An arginine at the end of a helix marks one side of this site, offering both a positive charge and a long stem against which other side chains can lie. Beside the helix runs a strand bearing phenylalanine and leucine. The target is a STAS domain-containing protein from Roseateles, possibly a single domain of it, and the binder is a 117-residue nanobody.

Target sequence: MAETNAELFSLTMGPEMTISQAADIHGLLLETVGRLNGGLSLDLSAVSDFDSTGIQLLLATHKTMQERAAEFRLHEPSKVVLSALQCYGLDANLQSLGQASASED

Starting nanobody: EVQLVESGGGLVQPGRSLTLSCAASGFTTSDYFMGWYRQAPGKQRELVAAIIGQYTIYADSVKGRFTISRDNAKNSIYLQMNSLRPEDTALYYCAAERPRDPENMYWGQGTQVTVSS

Predicted structure:
């Protein structure tokens, strides 16, 4: 089997990552991401509605990528996402994996 | 019976654009993980872009240059390929898969894209 490169895949989220979409997004993320042969970058730049369900979705995705020993990044989190991450005092694992550009002020 | 029919491949110069089309029959594309894969000589087939529901996935090597889209009225997906480079040369396949049944991938026959001066 050829050594695969560390191809990174981008998935664009949003505009909502909230309770009303939680089960559908969770199932989609876990099954879809589990089939990628590479790392995942979540593009969060278009997310305008984000709550604790959104946090749970990020944590579940992080766990899946960790179990696969694959790179996981948060790309360009919007202001609402950044605020939620900071407000919830995210554990070091999620913050240590994500190198995010701040939204400009 | 599931069928996927690709079109739109060809020989183009670097920096030009092509649009690939994939017409599906036997199922509704919006219920499936639909994707474009490519295989260059001597390499494994790799996912280029995919769409399911409202969500899109792109390989980082093509993000910003390629756009996957769906037209529900025509039950088709497309790959708009801009700023083509020689390394994009490959046989491009349309594929379909149920989100909860990955053993059953359906493939088109492939369409060749060659980027050369």
């Amino acid at each position: 089997m050829a050594e695969t490169n560390a191809e990174l895949f981008s998935l664009t989220m949003g505009p909502e990552m909230t309770i009303s979409q939680a089960a559908d997004i969770h199932g989609l993320l876990l099954e879809t991401v589990g089939r990628l042969n590479g790392g995942l970058s979540l593009d969060l730049s278009a997310v305008s509605d984000f709550d604790s369900t959104g946090i749970q979705l990020l944590l579940a995705t992080h766990k899946t990528m960790q179990e696969r020993a694959a790179e996981f990044r948060l790309h360009e989190p919007s202001k609402v996402v950044l605020s939620a991450l900071q407000c919830y005092g995210l554990d070091a694992n999620l913050q240590s994996l994500g190198q995010a550009s701040a939204s400009e002020d | 019976e599931v069928q996927l029919v690709e079109s739109g491949g060809g020989l183009v110069q670097p920096g030009r654009s092509l649009t690939l089309s994939c017409a599906a029959s036997g199922f509704t594309t919006s219920d499936y993980f639909m994707g474009w894969y490519r295989q260059a000589p001597g390499k494994q087939r790799e996912l280029v872009a995919a769409i399911i529901g409202q969500y899109t996935i792109y390989a980082d090597s093509v993000k910003g240059r390629f756009t996957i889209s769906r037209d529900n009225a025509k039950n088709s997906i497309y790959l708009q390929m801009n700023s083509l480079r020689p390394e994009d040369t490959a046989l491009y396949y349309c594929a379909a898969e149920r989100p909860r049944d990955p053993e059953n991938m359906y493939w088109g026959q492939g369409t060749q894209v060659t980027v050369s001066s």

All structures and effects on binding described here are computed, not measured. Residues are numbered sequentially along each chain, without an antibody scheme. Every edit is to the binder, and each variant is made from the parent, the best design up to that point. The starting design has no reliably modelled position on the target.

## Variant 1: T56F and A59K

The predicted effect of T56F with A59K is to weaken binding. Both enlarge CDR2 side chains, one adding an aromatic ring and the other a positive charge. Neither parent nor variant is placed with confidence, so no contact explains the loss. The parent is kept.

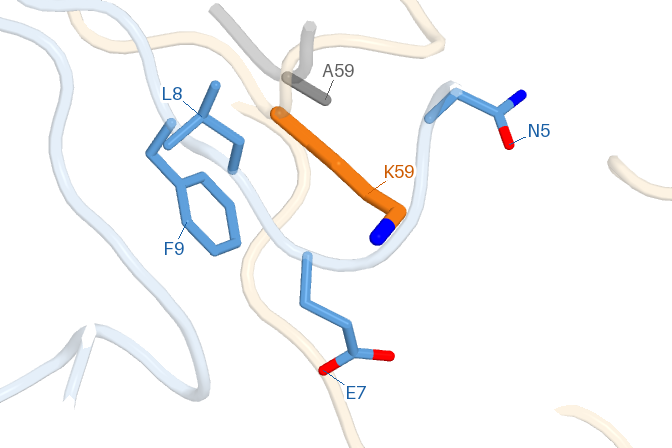
Binder edit A59K with target N5, E7, L8 and F9, showing the old side chain in gray, the new one in orange and target residues in blue. Here and below, any dashes link polar atoms that lie close in one sampled model; the description keeps to bonds found in a majority of the models.

## Variant 2: Y55L and P102W

With Y55L and P102W, modelled binding worsens. CDR2 loses an aromatic ring and its hydroxyl, while CDR3 exchanges a backbone-restraining proline for a bulky indole. The pose remains uncertain, the two effects cannot be separated, and both edits are dropped.

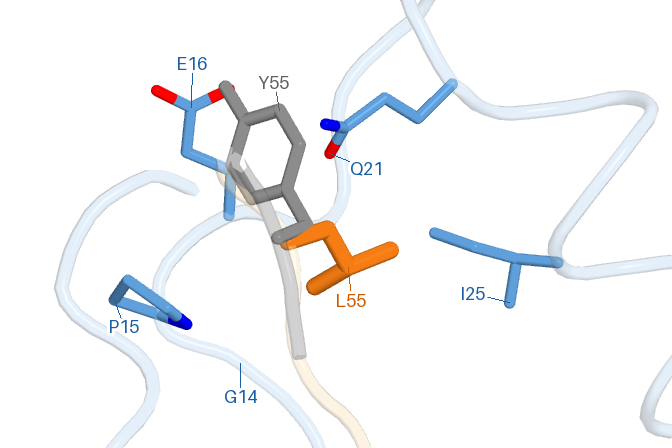
Y55L, with the old binder laid onto the new pose, beside target G14, P15, E16, Q21 and I25.

## Variant 3: E97R

For predicted binding to the target, E97R is detrimental. It reverses a charge in CDR3 and lengthens the side chain. Either could matter, but without a dependable pose no partner can be assigned to this residue. The binder keeps E97.

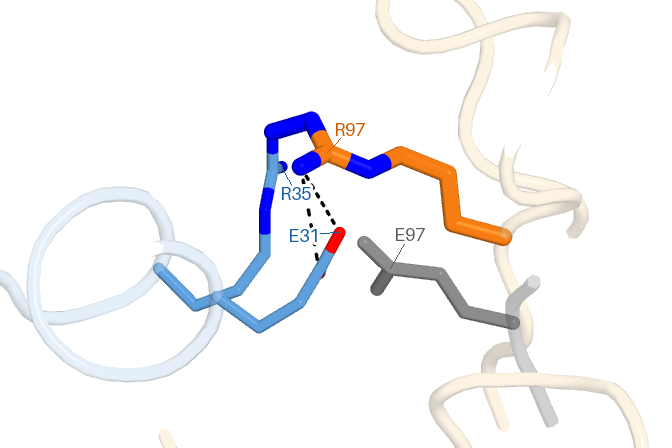
E97R with target E31 and R35.

## Variant 4: I57L and R100G

The variant carrying I57L and R100G underperforms the parent in computed binding. One edit moves a hydrophobic branch in CDR2, and the other removes a charged side chain from CDR3. The placement is too doubtful to blame either individually, and the pair is set aside.

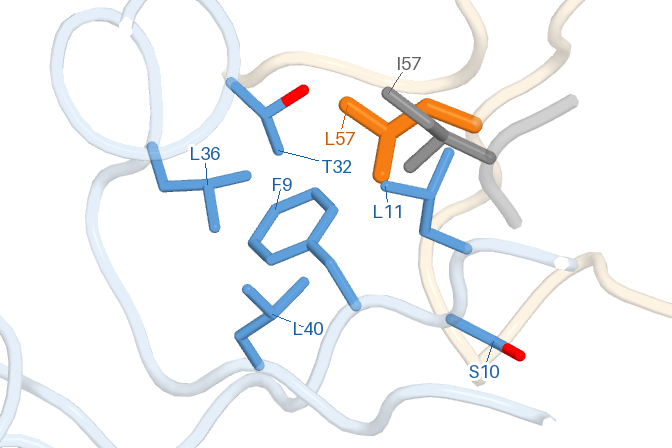
I57L among target F9, S10, L11, T32, L36 and L40.

## Variant 5: Y58S and P102E

Applied to this binder, Y58S and P102E together are predicted to be neutral. Losing a ring in CDR2 and gaining an acid in CDR3 leaves the pose unresolved. The edits may each matter little or may offset one another, and the parent stays.

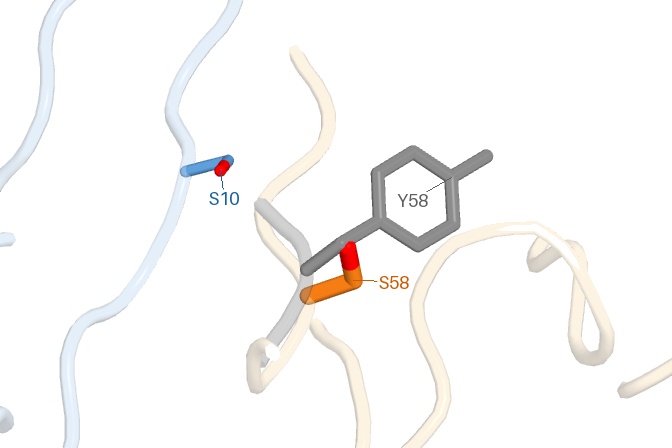
Y58S beside target S10.

## Variant 6: Y58W

What Y58W is expected to do is weaken binding. Tryptophan keeps this CDR2 position aromatic but is wider and lacks the tyrosine hydroxyl. No trustworthy contacts show which difference counts, and the tyrosine is retained.

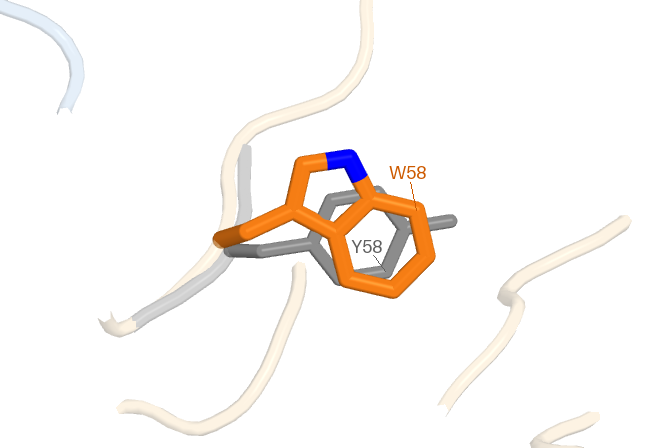
Y58W, with the old binder overlaid on the new pose and no target residue near enough to draw.

## Variant 7: I57S

Predicted binding falls with I57S. A branched hydrocarbon in CDR2 gives way to a small polar group. The result suggests that hydrophobic bulk is useful here, although neither structure is certain enough to show what it would touch. The parent stands.

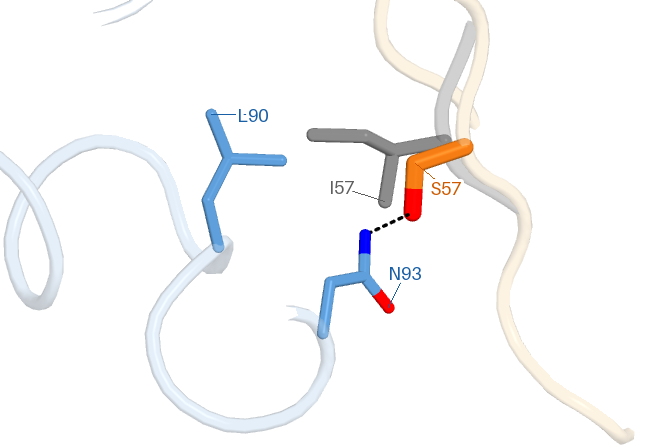
I57S, with the old binder superimposed on the new pose, near target L90 and N93.

## Variant 8: E97Q and P102R

For modelled binding, the combination of E97Q and P102R is unfavorable. Both make CDR3 more positive, by removing an acid and adding a base. That shift may be the cost, but the unsettled pose offers no evidence for it. Neither edit is kept.

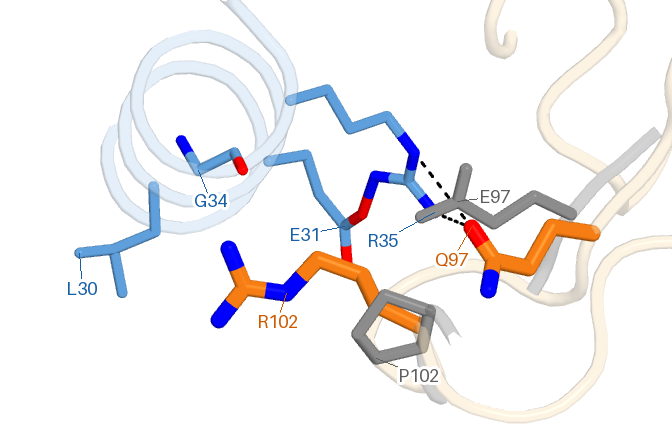
P102R and E97Q with target L30, E31, G34 and R35.

## Variant 9: Y55W and P99A

The Y55W and P99A variant is predicted to bind less well than the parent. It has a larger ring in CDR2 and probably a looser backbone in CDR3. With its position on the target still in doubt, the cause is unknown and both edits are discarded.

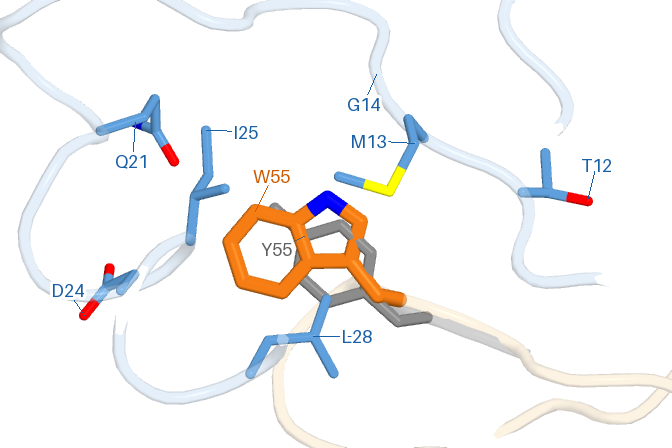
Y55W with target T12, M13, G14, Q21, D24, I25 and L28.

## Variant 10: E97D

In this binder, E97D is predicted to be detrimental. Aspartate preserves the charge but holds it one methylene closer to the backbone. Since the arginine and glutamine variants also fall behind, the latter with a second edit, both charge and reach may matter. No reliable pose confirms this, and binder E97 stays.

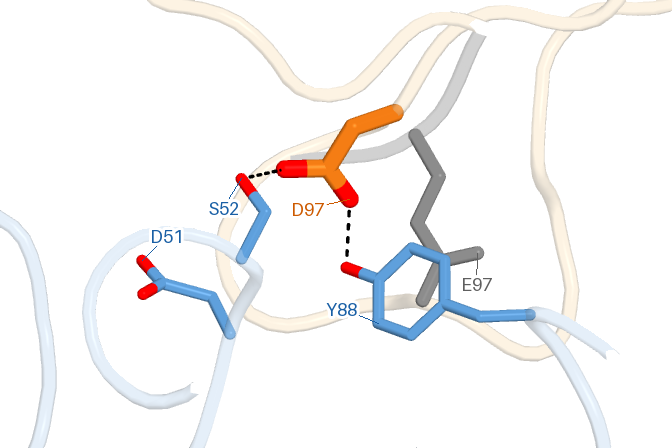
E97D, with the old binder laid onto the new pose, near target D51, S52 and Y88.

## Variant 11: T56S

The computed effect of T56S is weaker binding. Serine retains the hydroxyl but loses a methyl group, and with it the branching that inclines threonine toward an extended backbone. The contacts are too uncertain to explain the result, and the parent is unchanged.

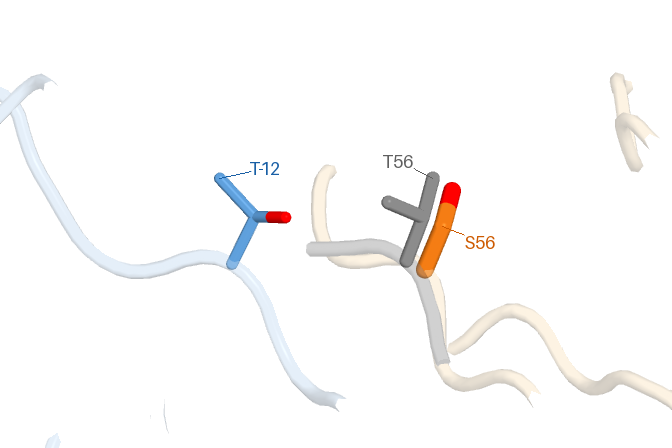
T56S beside target T12.

## Variant 12: R100Q

Binding with R100Q is expected to worsen. The edit removes a positive charge from CDR3 while leaving a fairly long polar side chain. The binder again has no dependable placement, so the loss cannot be traced to a contact. The edit is dropped.

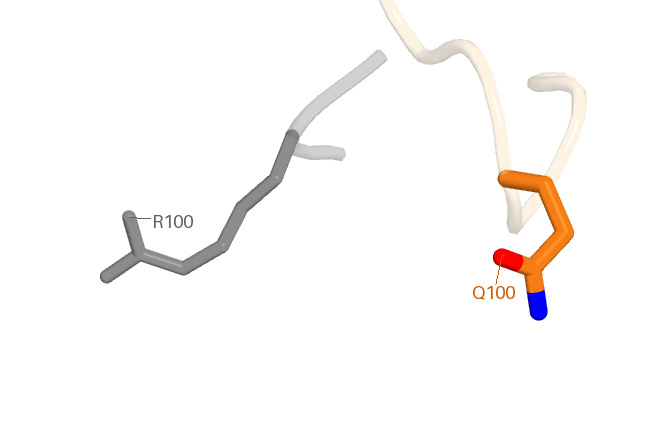
R100Q, with the old binder overlaid on the new pose and no target residue within drawing distance.

## Variant 13: G53R

For predicted binding, G53R is beneficial. Where the glycine-bearing parent has no settled pose, the new CDR2 arginine forms a salt bridge with D24 on the target helix.

Glycine has no side chain to offer, whereas arginine carries a positive charge far enough out to meet a surface carboxylate. This pairing plausibly helps fix the binder's orientation, although replacing glycine may also restrict the loop. The variant becomes the parent.

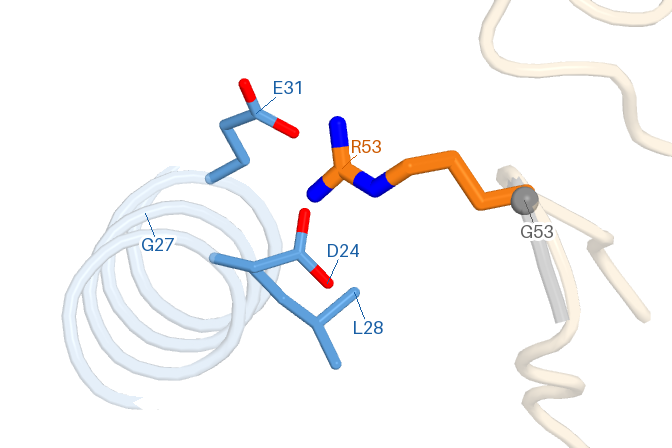
G53R with target D24, G27, L28 and E31.

## Variant 14: I57L

The I57L variant outperforms the parent in modelled binding. Isoleucine and leucine both rest against target F9 and L11 on the strand and T32 on the helix. Elsewhere, binder E97 loses its packing against target R35.

Because the partners of position 57 are the same, the contacts do not explain the gain. Leucine branches one carbon farther from the backbone and may fit this largely nonpolar patch better in this parent. The same edit accompanies a loss in variant 4, with R100G and without G53R, so its setting appears to matter. I57L is carried forward.

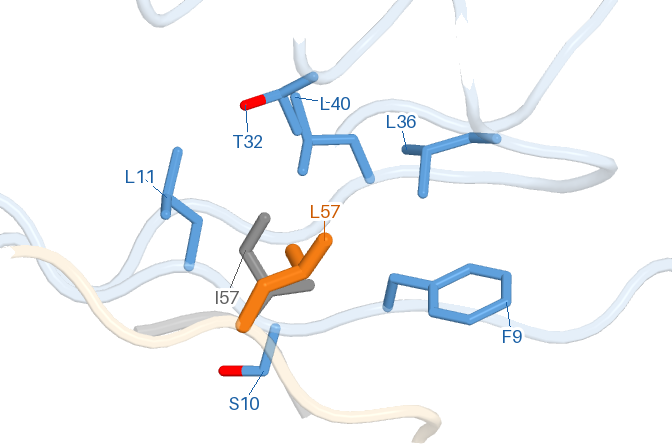
I57L with target F9, S10, L11, T32, L36 and L40.

## Variant 15: F33W and P102F

Applied together, F33W and P102F are predicted to benefit binding. In CDR1, F33 lies against target R35, and the larger W33 keeps that contact while reaching target T32. In CDR3, P102 has no consistent partner, but F102 settles against target G34 and R35. Binder R100 also comes to rest on target E31, while binder I52 loses contact with target L28.

Aromatic faces suit this end of the helix, since an arginine can lie along a ring and a glycine lets one approach the backbone. Fuller packing around target R35 is a likely reason for the gain, though neither edit can be credited alone. Both pass into the parent.

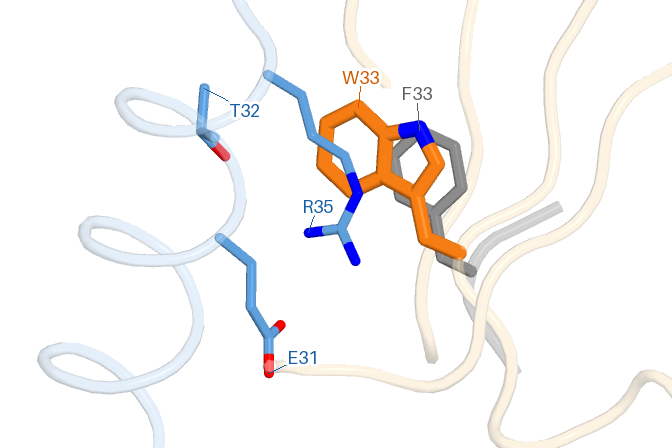
F33W with target E31, T32 and R35.

## Variant 16: R100I

Computed binding holds about level with R100I. The parent's arginine leans on target E31, whereas isoleucine makes no persistent contact with the target. Giving up both the charge and the packing at little apparent cost suggests that the arginine side chain contributes little in this parent, despite the nearby acid. The parent is retained.

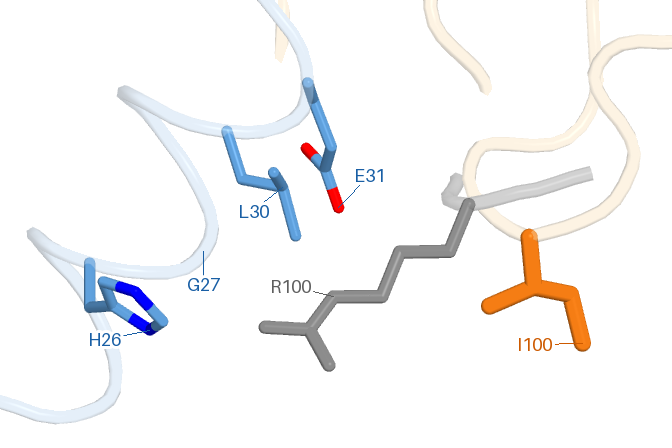
R100I with target H26, G27, L30 and E31.

## Variant 17: T56L, L57I and R100G

The predicted effect of T56L, L57I and R100G is to strengthen binding. Binder L56 only grazes target S10, L11 and T12, as the threonine does, and the restored I57 meets the same target F9, L11 and T32 as leucine.

The contacts change mainly in CDR3. Packing of binder R100 against target E31 gives way to a hydrogen bond from the G100 backbone to that residue. The backbone of binder D101 gains a hydrogen bond to target R35, and both F102 and the CDR2 residue I52 now touch target E31.

Glycine may let the loop bring its main chain closer to the helix. No variant isolates R100G, however, and it is part of the losing pair in variant 4, so the gain belongs to this combination in this parent. All three edits are kept.

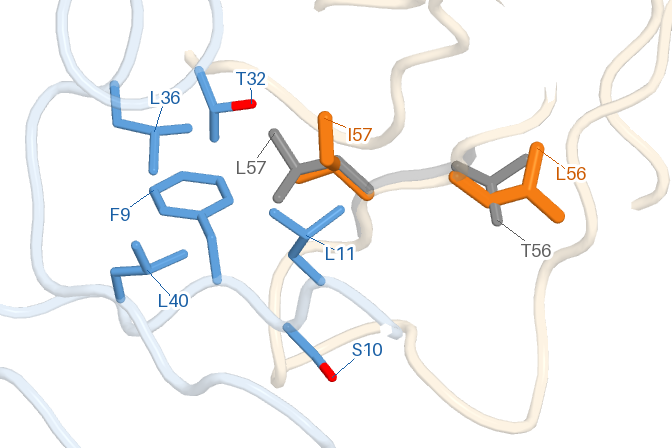
L57I and T56L with target F9, S10, L11, T32, L36 and L40.

## The resulting design

Variant 17 is the best of the series, with a confidently modelled interface and far better predicted binding than the start. Its net edits are F33W, G53R, T56L, R100G and P102F.

Final nanobody: EVQLVESGGGLVQPGRSLTLSCAASGFTTSDYWMGWYRQAPGKQRELVAAIIRQYLIYADSVKGRFTISRDNAKNSIYLQMNSLRPEDTALYYCAAERPGDFENMYWGQGTQVTVSS

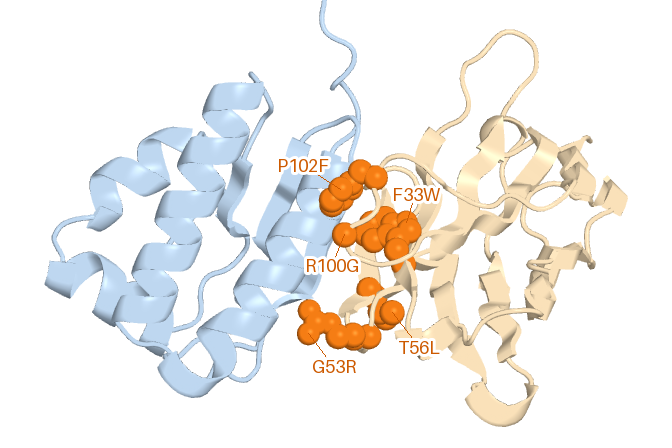
The whole final complex, with the target in pale blue, the binder in pale orange and the side chains that differ from the start as orange spheres.

## What the target favors

Around target R35, the predictions favor large aromatic rings at binder positions 33 and 102 and a glutamate at 97. In the final model, binder E97 both lies against this arginine and forms a salt bridge with it, while the backbones of binder R98 and D101 add hydrogen bonds. Along the helix, binder G100 and I52 meet target E31, and binder Y55 covers target L28. Arginine is favored at binder position 53, although its final contact with target D24 is a hydrogen bond to the backbone instead of the earlier salt bridge.

On the strand, the predictions favor a branched hydrophobic side chain, leucine or isoleucine, at binder position 57. Binder L47 and A59 join it against target F9, and main-chain hydrogen bonds pair binder Y58 with target S10 and binder D60 with target L8. In the framework, S61 hydrogen-bonds to target E7 and K63 forms a salt bridge with target D43. Binder E46 sits near the like-charged target E7, a possible liability that no variant tests.

The predictions argue against serine at binder position 56 or 57, tryptophan at 58, and shortening or reversing the acid at 97, although those comparisons come from a parent with an uncertain pose. Overall, they favor a binder that pairs with the strand, covers the nonpolar patch beside it, reaches target D24 with an arginine, and surrounds target R35 with aromatic rings and a carboxylate.